Target, ribosomal silencing factor RsfS from Proteinivoraceae: MEILQLTQTITKAIDDKKGEDIKILDLQGLTEIADYFIIATGNTQSHLKSICDFIEEKVKEKGITPIRIQGYDEAVWIVIDYGDIVVHLFNPEAREYYQLEKFWRNAKNIGIMSS

Starting minibinder: SLSPEEEIERYVDELVDKVARGKIIPGDAMMKVLFKIFDVAGDDSKLAHELMRKGMKRLPDKLEELERQ

Co-folded model of the target and the binder:
Amino acid sequence: MEILQLTQTITKAIDDKKGEDIKILDLQGLTEIADYFIIATGNTQSHLKSICDFIEEKVKEKGITPIRIQGYDEAVWIVIDYGDIVVHLFNPEAREYYQLEKFWRNAKNIGIMSS
Amino acid sequence: SLSPEEEIERYVDELVDKVARGKIIPGDAMMKVLFKIFDVAGDDSKLAHELMRKGMKRLPDKLEELERQ
């Protein structure tokens, strides 16, 4: 599966579960850690978990499983590591507190898929 | 031996030094700390949360100080 097709699968899954403020950061040429970050907000612990579960379901239908998922139980900042794509699901307070996007302000923002 | 918290704090300080010397970029440092926390905490989600709160705040605070110099 092409990496951009996987990115679209993930962002559609987030949007279908009403994830908010979806951003896709293109990290190619900036780092070797990953090619893309996908960042979104869920409003509650159960909302974040449902987004995570749905991402896993939809990506697994494409034959892909994550290298790891961290933070699921606390559901404050969930990280889903697919290798070339790393998904970051935050509650609203955590997204403001950690300011992950600020560290990658030079990355191309490919935009929000839901509009 | 170092406690998990001390291990992460020491790792953060090492990465801040590398950023200051131009050896890695700030975003790489942040992700290295995050993945180190995952390795240290393993399946202990409460420990991971605690380490993230301390380490993922310590790093940007120290990097911001470097930029003001």
């Amino acid at each position: 599966m092409e990496i951009l097709q996987l990115t679209q699968t993930i962002t559609k899954a987030i949007d279908d579960k009403k994830g908010e403020d979806i951003k896709i950061l293109d990290l190619q040429g900036l780092t070797e850690i990953a090619d893309y970050f996908i960042i979104a907000t869920g409003n509650t612990q159960s909302h974040l978990k449902s987004i995570c579960d749905f991402i896993e379901e939809k990506v697994k239908e494409k034959g892909i499983t994550p290298i790891r998922i961290q933070g699921y139980d606390e559901a404050v900042w969930i990280v889903i590591d697919y290798g070339d794509i790393v998904v970051h699901l935050f509650n609203p307070e955590a997204r403001e507190y950690y300011q992950l996007e600020k560290f990658w302000r030079n990355a191309k923002n490919i935009g929000i898929m839901s509009s | 031996s170092l406690s998990p918290e001390e291990e992460i704090e020491r790792y953060v300080d090492e990465l801040v030094d590398k950023v200051a010397r131009g050896k890695i970029i700030p975003g790489d440092a942040m992700m290295k700390v995050l993945f180190k926390i995952f390795d240290v905490a393993g399946d202990d989600s409460k420990l991971a949360h605690e380490l993230m709160r301390k380490g993922m705040k310590r790093l940007p605070d120290k990097l911001e100080e470097l930029e003001r110099q």

Every structure and binding outcome described here was predicted by computation, not measured.

## Round 1: Positions 26, 45 and 60

Modeling suggested that, with tyrosine in place of Pro26, lysine in place of Ser45 and methionine in place of Pro60, the binder lost much of its affinity. Both prolines had rested against target Phe103, and Ser45 against target Asp73. The variant could not be placed reliably, which left the cause unresolved, and the starting design remained the incumbent.

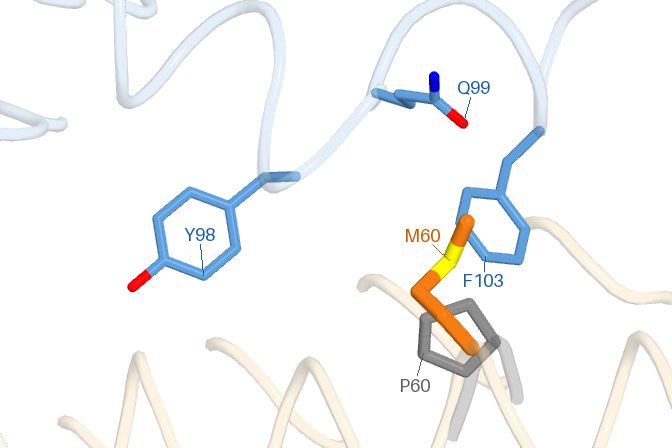
Methionine (orange) in place of binder Pro60 (gray), overlaid on the earlier pose, with target Tyr98, Gln99 and Phe103 (blue). Dashes in these pictures mark polar contacts in a single prediction; the text counts only contacts that most of the models share.

## Round 2: Positions 30 and 53

With alanine in place of Met30 and lysine in place of Arg53, the binder's predicted affinity stayed about where it was. Ala30 still touched target Phe103 but no longer Leu100, while Lys53 kept a backbone hydrogen bond with target Tyr98 but not Tyr97. The lost contacts appeared dispensable, although neither mutation was adopted.

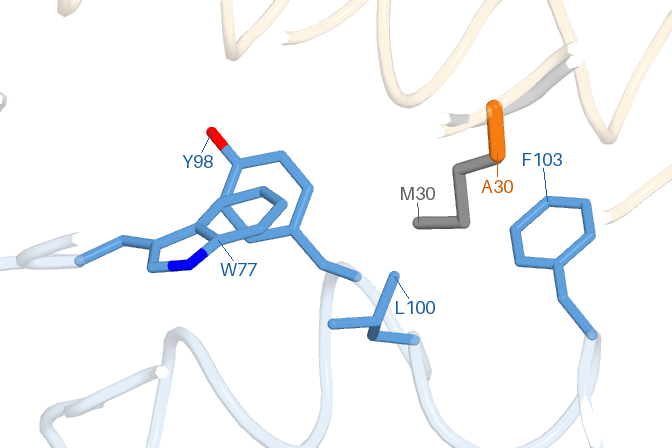
Alanine in place of binder Met30, with target Trp77, Tyr98, Leu100 and Phe103.

## Round 3: Positions 35 and 53

Model output for asparagine in place of binder Phe35 and tryptophan in place of Arg53 showed severely impaired binding. Phe35 had only grazed target Ile33, Arg68 and Asp81, and Arg53 had made backbone hydrogen bonds with target Tyr97 and Tyr98. No dependable complex emerged to explain the loss, and the incumbent stood.

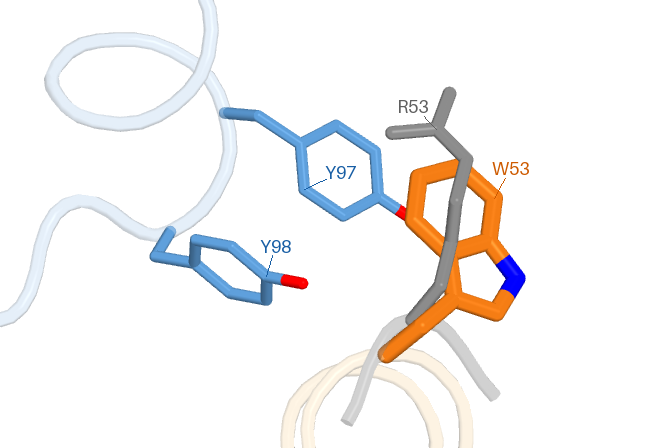
Tryptophan in place of binder Arg53, with target Tyr97 and Tyr98.

## Round 4: Positions 56 and 57

Given isoleucine in place of Met56 and phenylalanine in place of Lys57, the binder was predicted to lose affinity sharply, and the pair was discarded. Met56 had lain against target Trp77 and Tyr98, and Lys57 against target Tyr97. Flexible side chains may suit these rings better than stiffer ones, but the new pose was too uncertain to tell.

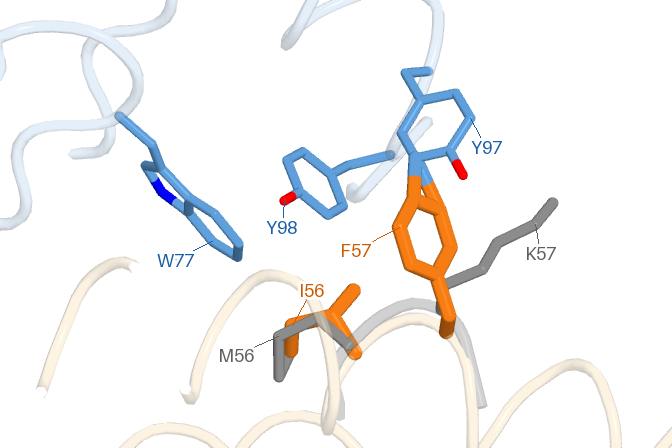
Isoleucine and phenylalanine in place of binder Met56 and Lys57, with target Trp77, Tyr97 and Tyr98.

## Round 5: Positions 38, 49 and 60

With threonine in place of Phe38, asparagine in place of His49 and tyrosine in place of Pro60, the binder's computed affinity fell. Thr38 hydrogen-bonded to target Gln70 but gave up Val79, and Asn49 lost target Val76. The reduced nonpolar packing probably outweighed the contact Tyr60 added with target Tyr98. The incumbent was retained.

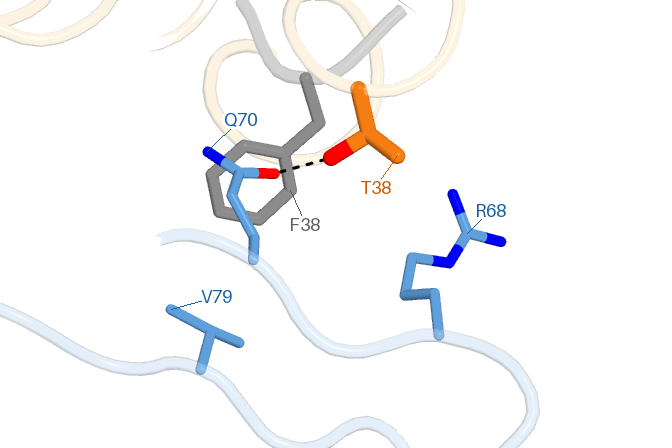
Threonine in place of binder Phe38, with target Arg68, Gln70 and Val79.

## Round 6: Position 60

Model output for lysine in place of binder Pro60 showed improved binding, and the mutation was carried forward. Whereas proline had touched target Phe103, lysine hydrogen-bonded to the backbone of target Tyr97. Phe103 now met binder Leu59 and formed a backbone-to-backbone hydrogen bond with binder Gly27. Removing a proline from the third helix may have let the binder settle more closely.

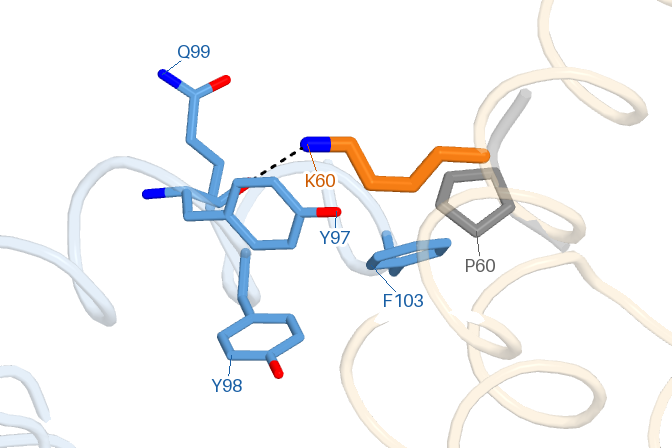
Lysine in place of binder Pro60, with target Tyr97, Tyr98, Gln99 and Phe103.

## Round 7: Positions 31 and 35

Modeling suggested that, with glutamine in place of Met31 and tyrosine in place of Phe35, the binder gained affinity. In the second helix, Gln31 stayed against target Ile33 but left Phe37, and Tyr35 gained a hydrogen bond to target Asp81. Pairing a hydroxyl with a carboxylate plausibly helped, although this round did not separate the mutations. Both joined the incumbent.

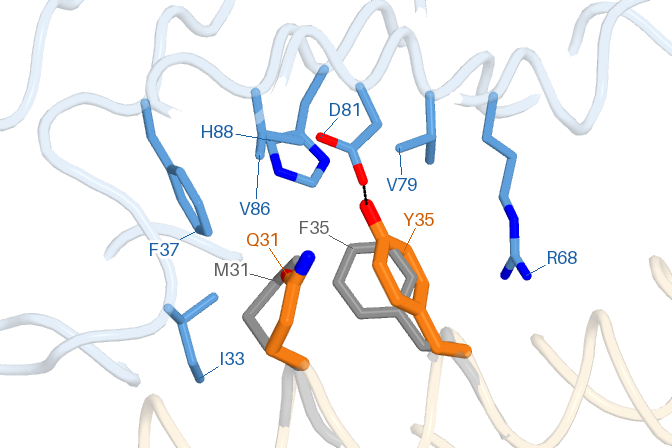
Glutamine and tyrosine in place of binder Met31 and Phe35, with target Ile33, Phe37, Arg68 and Asp81.

## Round 8: Positions 35, 49 and 60

With phenylalanine in place of Tyr35, methionine in place of His49 and glutamate in place of Lys60, the binder's predicted affinity dropped. Met49 added contact with target Glu74, and Glu60 formed a salt bridge with target Lys102. These apparently did not offset the hydrogen bonds lost to target Asp81 and the Tyr97 backbone, and the variant was set aside.

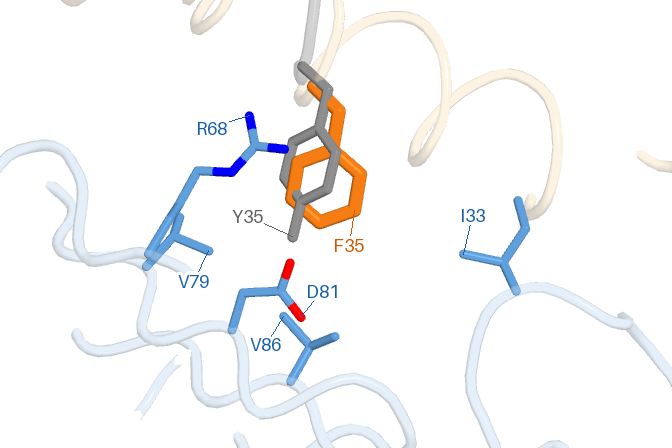
Phenylalanine in place of binder Tyr35, with target Arg68, Asp81 and Val86.

## Round 9: Positions 35 and 53

The prediction for arginine in place of binder Tyr35 and glutamate in place of Arg53 was impaired binding, so the incumbent remained. Arg35 formed a salt bridge with target Asp81 but lay close to target Arg68, where repulsion may have canceled the benefit. Binder Asp39 also lost its salt bridge to Arg68, and Glu53 gave up the backbone hydrogen bonds, merely brushing target Tyr98.

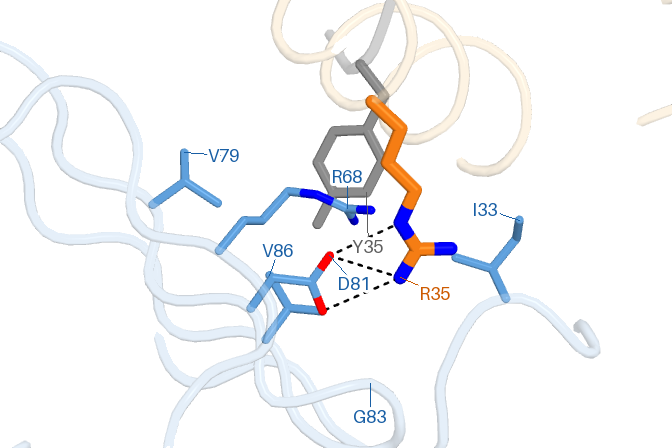
Arginine in place of binder Tyr35, with target Ile33, Arg68 and Asp81.

## Round 10: Positions 7 and 35

Modeling indicated that, with arginine in place of Glu7 and phenylalanine in place of Tyr35, the binder lost affinity. Position 7, in the first helix, had no persistent target contact before or after. Phe35 still lay against target Asp81 but could not hydrogen-bond to it, making the missing hydroxyl the likelier cause. Neither mutation was kept.

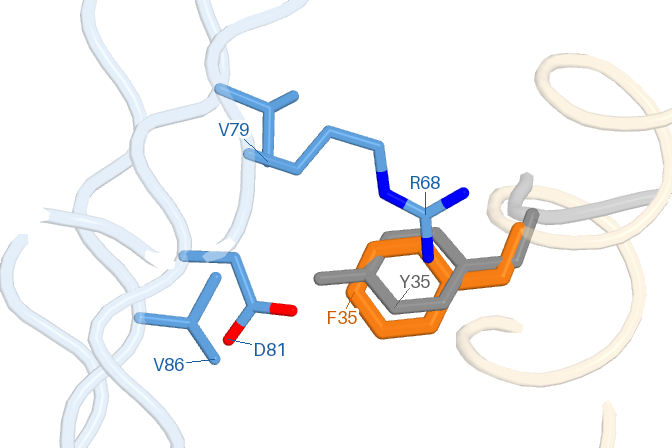
Phenylalanine in place of binder Tyr35, with target Arg68, Val79, Asp81 and Val86.

## Round 11: Positions 38 and 57

With valine in place of Phe38 and methionine in place of Lys57, the binder's modeled affinity fell far below the incumbent's. Met57 preserved contact with target Tyr97, but Val38, like threonine earlier, did not reach target Val79, suggesting a need for a large side chain. Binder Asp39 also lost its salt bridge to target Arg68, and binder Arg53 its hold on Tyr97.

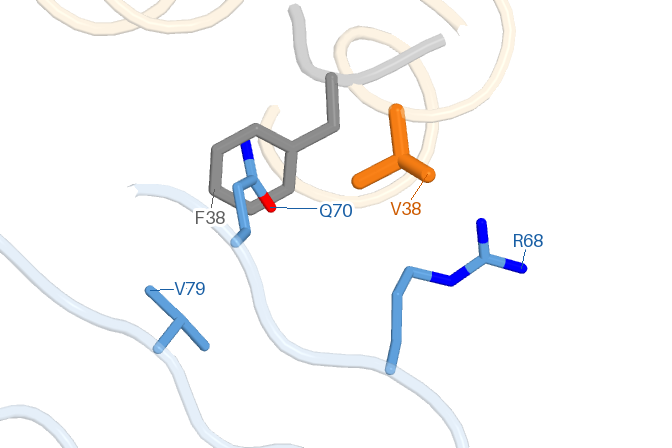
Valine in place of binder Phe38, with target Arg68, Gln70 and Val79.

## Round 12: Positions 28 and 53

Model output for valine in place of binder Asp28 and isoleucine in place of Arg53 showed weaker binding. Val28 touched target Trp104 but gave up Ile33 and the hydrogen bond to Thr31. Binder positions 53 and 60 both stopped hydrogen-bonding with target Tyr97. Added packing seemed a poor substitute for these polar links, and the incumbent stood.

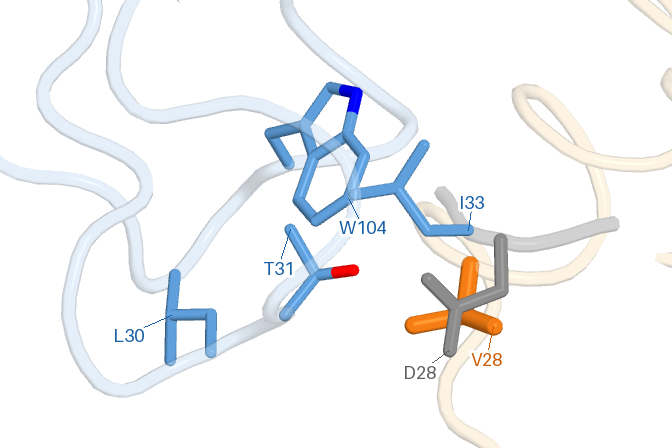
Valine in place of binder Asp28, with target Thr31, Ile33 and Trp104.

## Round 13: Positions 27 and 35

Given tryptophan in place of Gly27 and glutamine in place of Tyr35, the binder was predicted to lose much of its affinity, and the variant was dropped. No credible pose was found. Gly27 had bonded backbone to backbone with target Phe103, probably leaving little room for tryptophan, but removing the tyrosine that engaged target Asp81 may also have mattered.

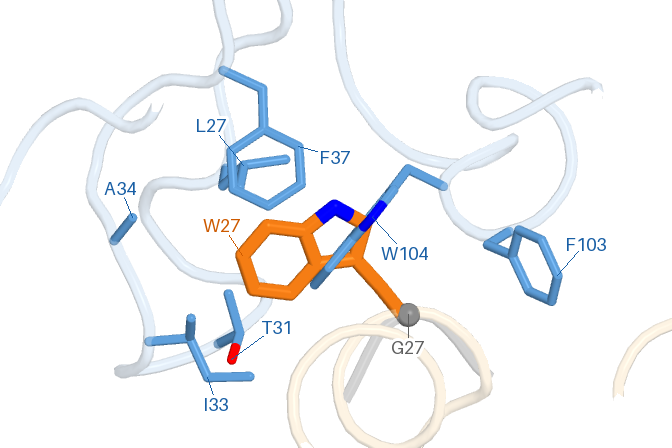
Tryptophan in place of binder Gly27, overlaid on the earlier pose, with target Ile33, Phe37, Phe103 and Trp104.

## Round 14: Positions 28, 48 and 49

With glutamate in place of Asp28, glutamate in place of Ala48 and phenylalanine in place of His49, the binder's predicted affinity rose. The longer Glu28 kept the hydrogen bond to target Thr31 and added packing against Thr31 and Trp104. Glu48 hydrogen-bonded to the backbone of target Gly71, where alanine had made no lasting contact, and Phe49 stayed on target Val76. Any of these could have contributed, and all three were carried forward.

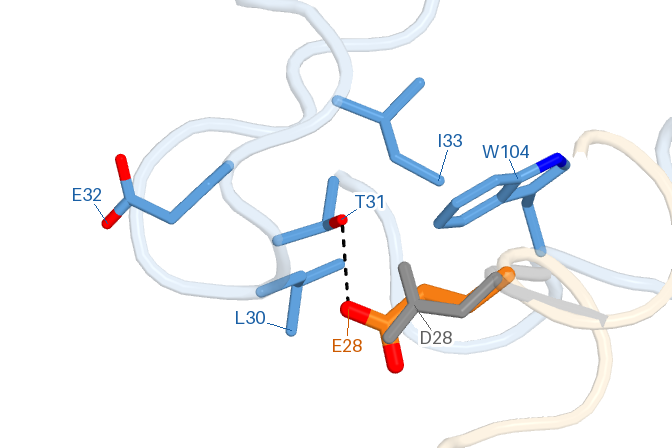
Glutamate in place of binder Asp28, with target Thr31, Ile33 and Trp104.

## Round 15: Position 67

Model output for aspartate in place of binder Glu67 showed essentially unaltered binding. Either acid formed a salt bridge with target Arg105, so length seemed to matter little here. The incumbent kept Glu67.

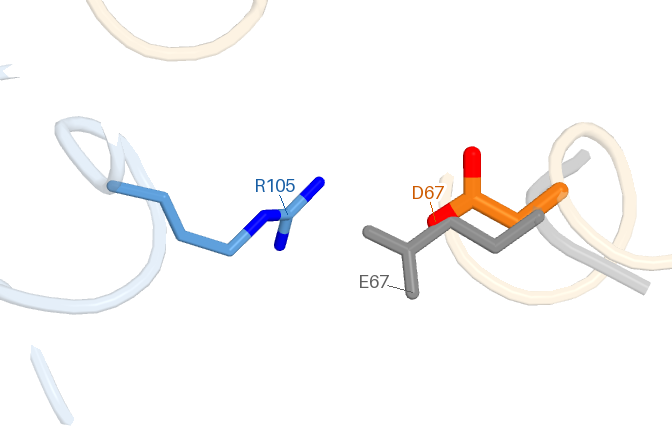
Aspartate in place of binder Glu67, with target Arg105.

## Round 16: Positions 31, 35 and 48

Modeling suggested that, with methionine in place of Gln31, phenylalanine in place of Tyr35 and alanine in place of Glu48, the binder lost affinity. Met31 added contact with target Trp104, but the hydrogen bonds to target Asp81 and Gly71 disappeared, which probably cost more. These reversions were not retained.

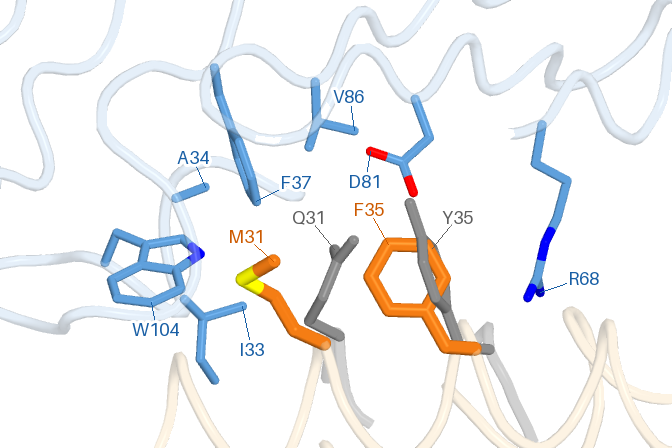
Methionine and phenylalanine in place of binder Gln31 and Tyr35, with target Ile33, Phe37, Asp81 and Trp104.

## Round 17: Positions 28 and 52

With serine in place of Glu28 and histidine in place of Met52, the binder's computed affinity declined. Ser28 kept the hydrogen bond to target Thr31 but none of glutamate's packing, and His52 set a polar ring against target Trp77 and Tyr98. Binder Phe38 also left target Val79, and binder Asp39 lost its salt bridge. Either mutation may have been responsible, and the incumbent remained.

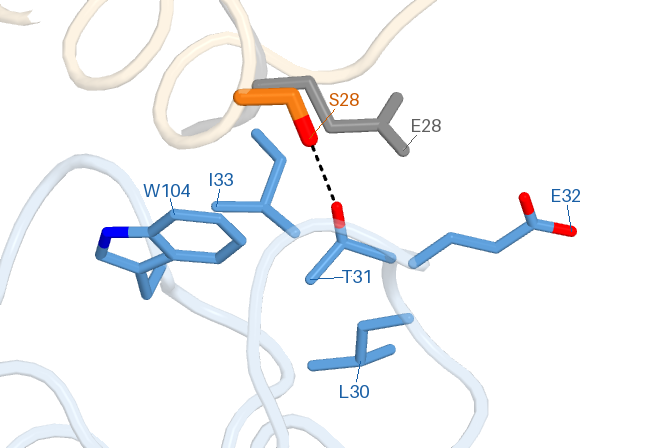
Serine in place of binder Glu28, with target Thr31, Ile33 and Trp104.

## Round 18: Positions 31 and 52

The prediction for asparagine in place of binder Gln31 and isoleucine in place of Met52 was improved binding, and both were adopted. Asn31 kept contact with target Ile33 but not Phe37, while Ile52 reached target Tyr98 as well as Trp77. Histidine had touched the same rings, so a nonpolar side chain may suit them better, although neither mutation was tested alone.

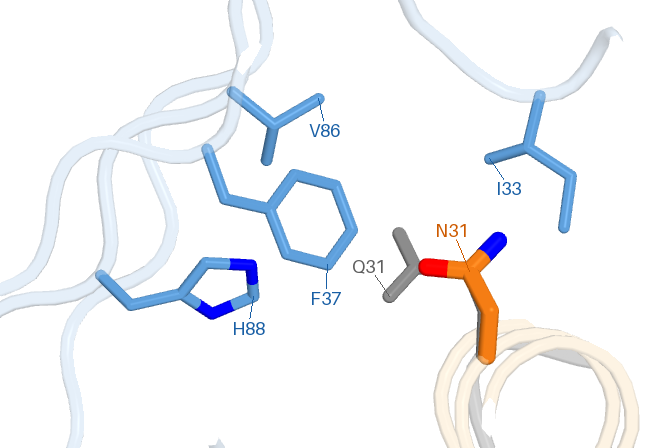
Asparagine in place of binder Gln31, with target Ile33, Phe37, Val86 and His88.

## What the predictions favored

The round 18 design was the best overall, with a confidently modeled interface and far better predicted binding than the start. It carried the new residues Glu28, Asn31, Tyr35, Glu48, Phe49, Ile52 and Lys60.

Final sequence: SLSPEEEIERYVDELVDKVARGKIIPGEAMNKVLYKIFDVAGDDSKLEFELIRKGMKRLKDKLEELERQ

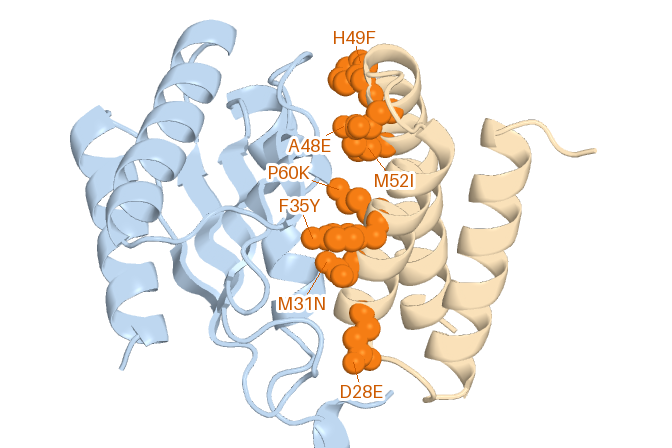
The final complex, with the target pale blue, the binder pale orange and side chains that differ from the start as orange spheres.

The predictions favored nonpolar cover for the target's aromatic residues. Binder Leu34, Ile52 and Met56 covered the target's Trp77 and Tyr98 patch, binder Met30, Leu59 and Leu63 met target Phe103, and binder Ile25 met target Trp104. At binder position 38, they favored a large ring able to reach target Val79.

Around this core, they favored well-matched polar partners: a tyrosine at binder position 35 for target Asp81, and lysine rather than proline at 60 for the target Tyr97 backbone. Less directly supported were glutamates at binder positions 28 and 48 for target Thr31 and Gly71, aspartate at 39 for target Arg68, and glycine at 27 beside target Phe103.

Judging from combined mutations, the changes to avoid in the binder were shrinking residue 38, removing the hydroxyl or adding positive charge at 35, adding bulk at 27, and trading hydrogen bonds for extra nonpolar contact.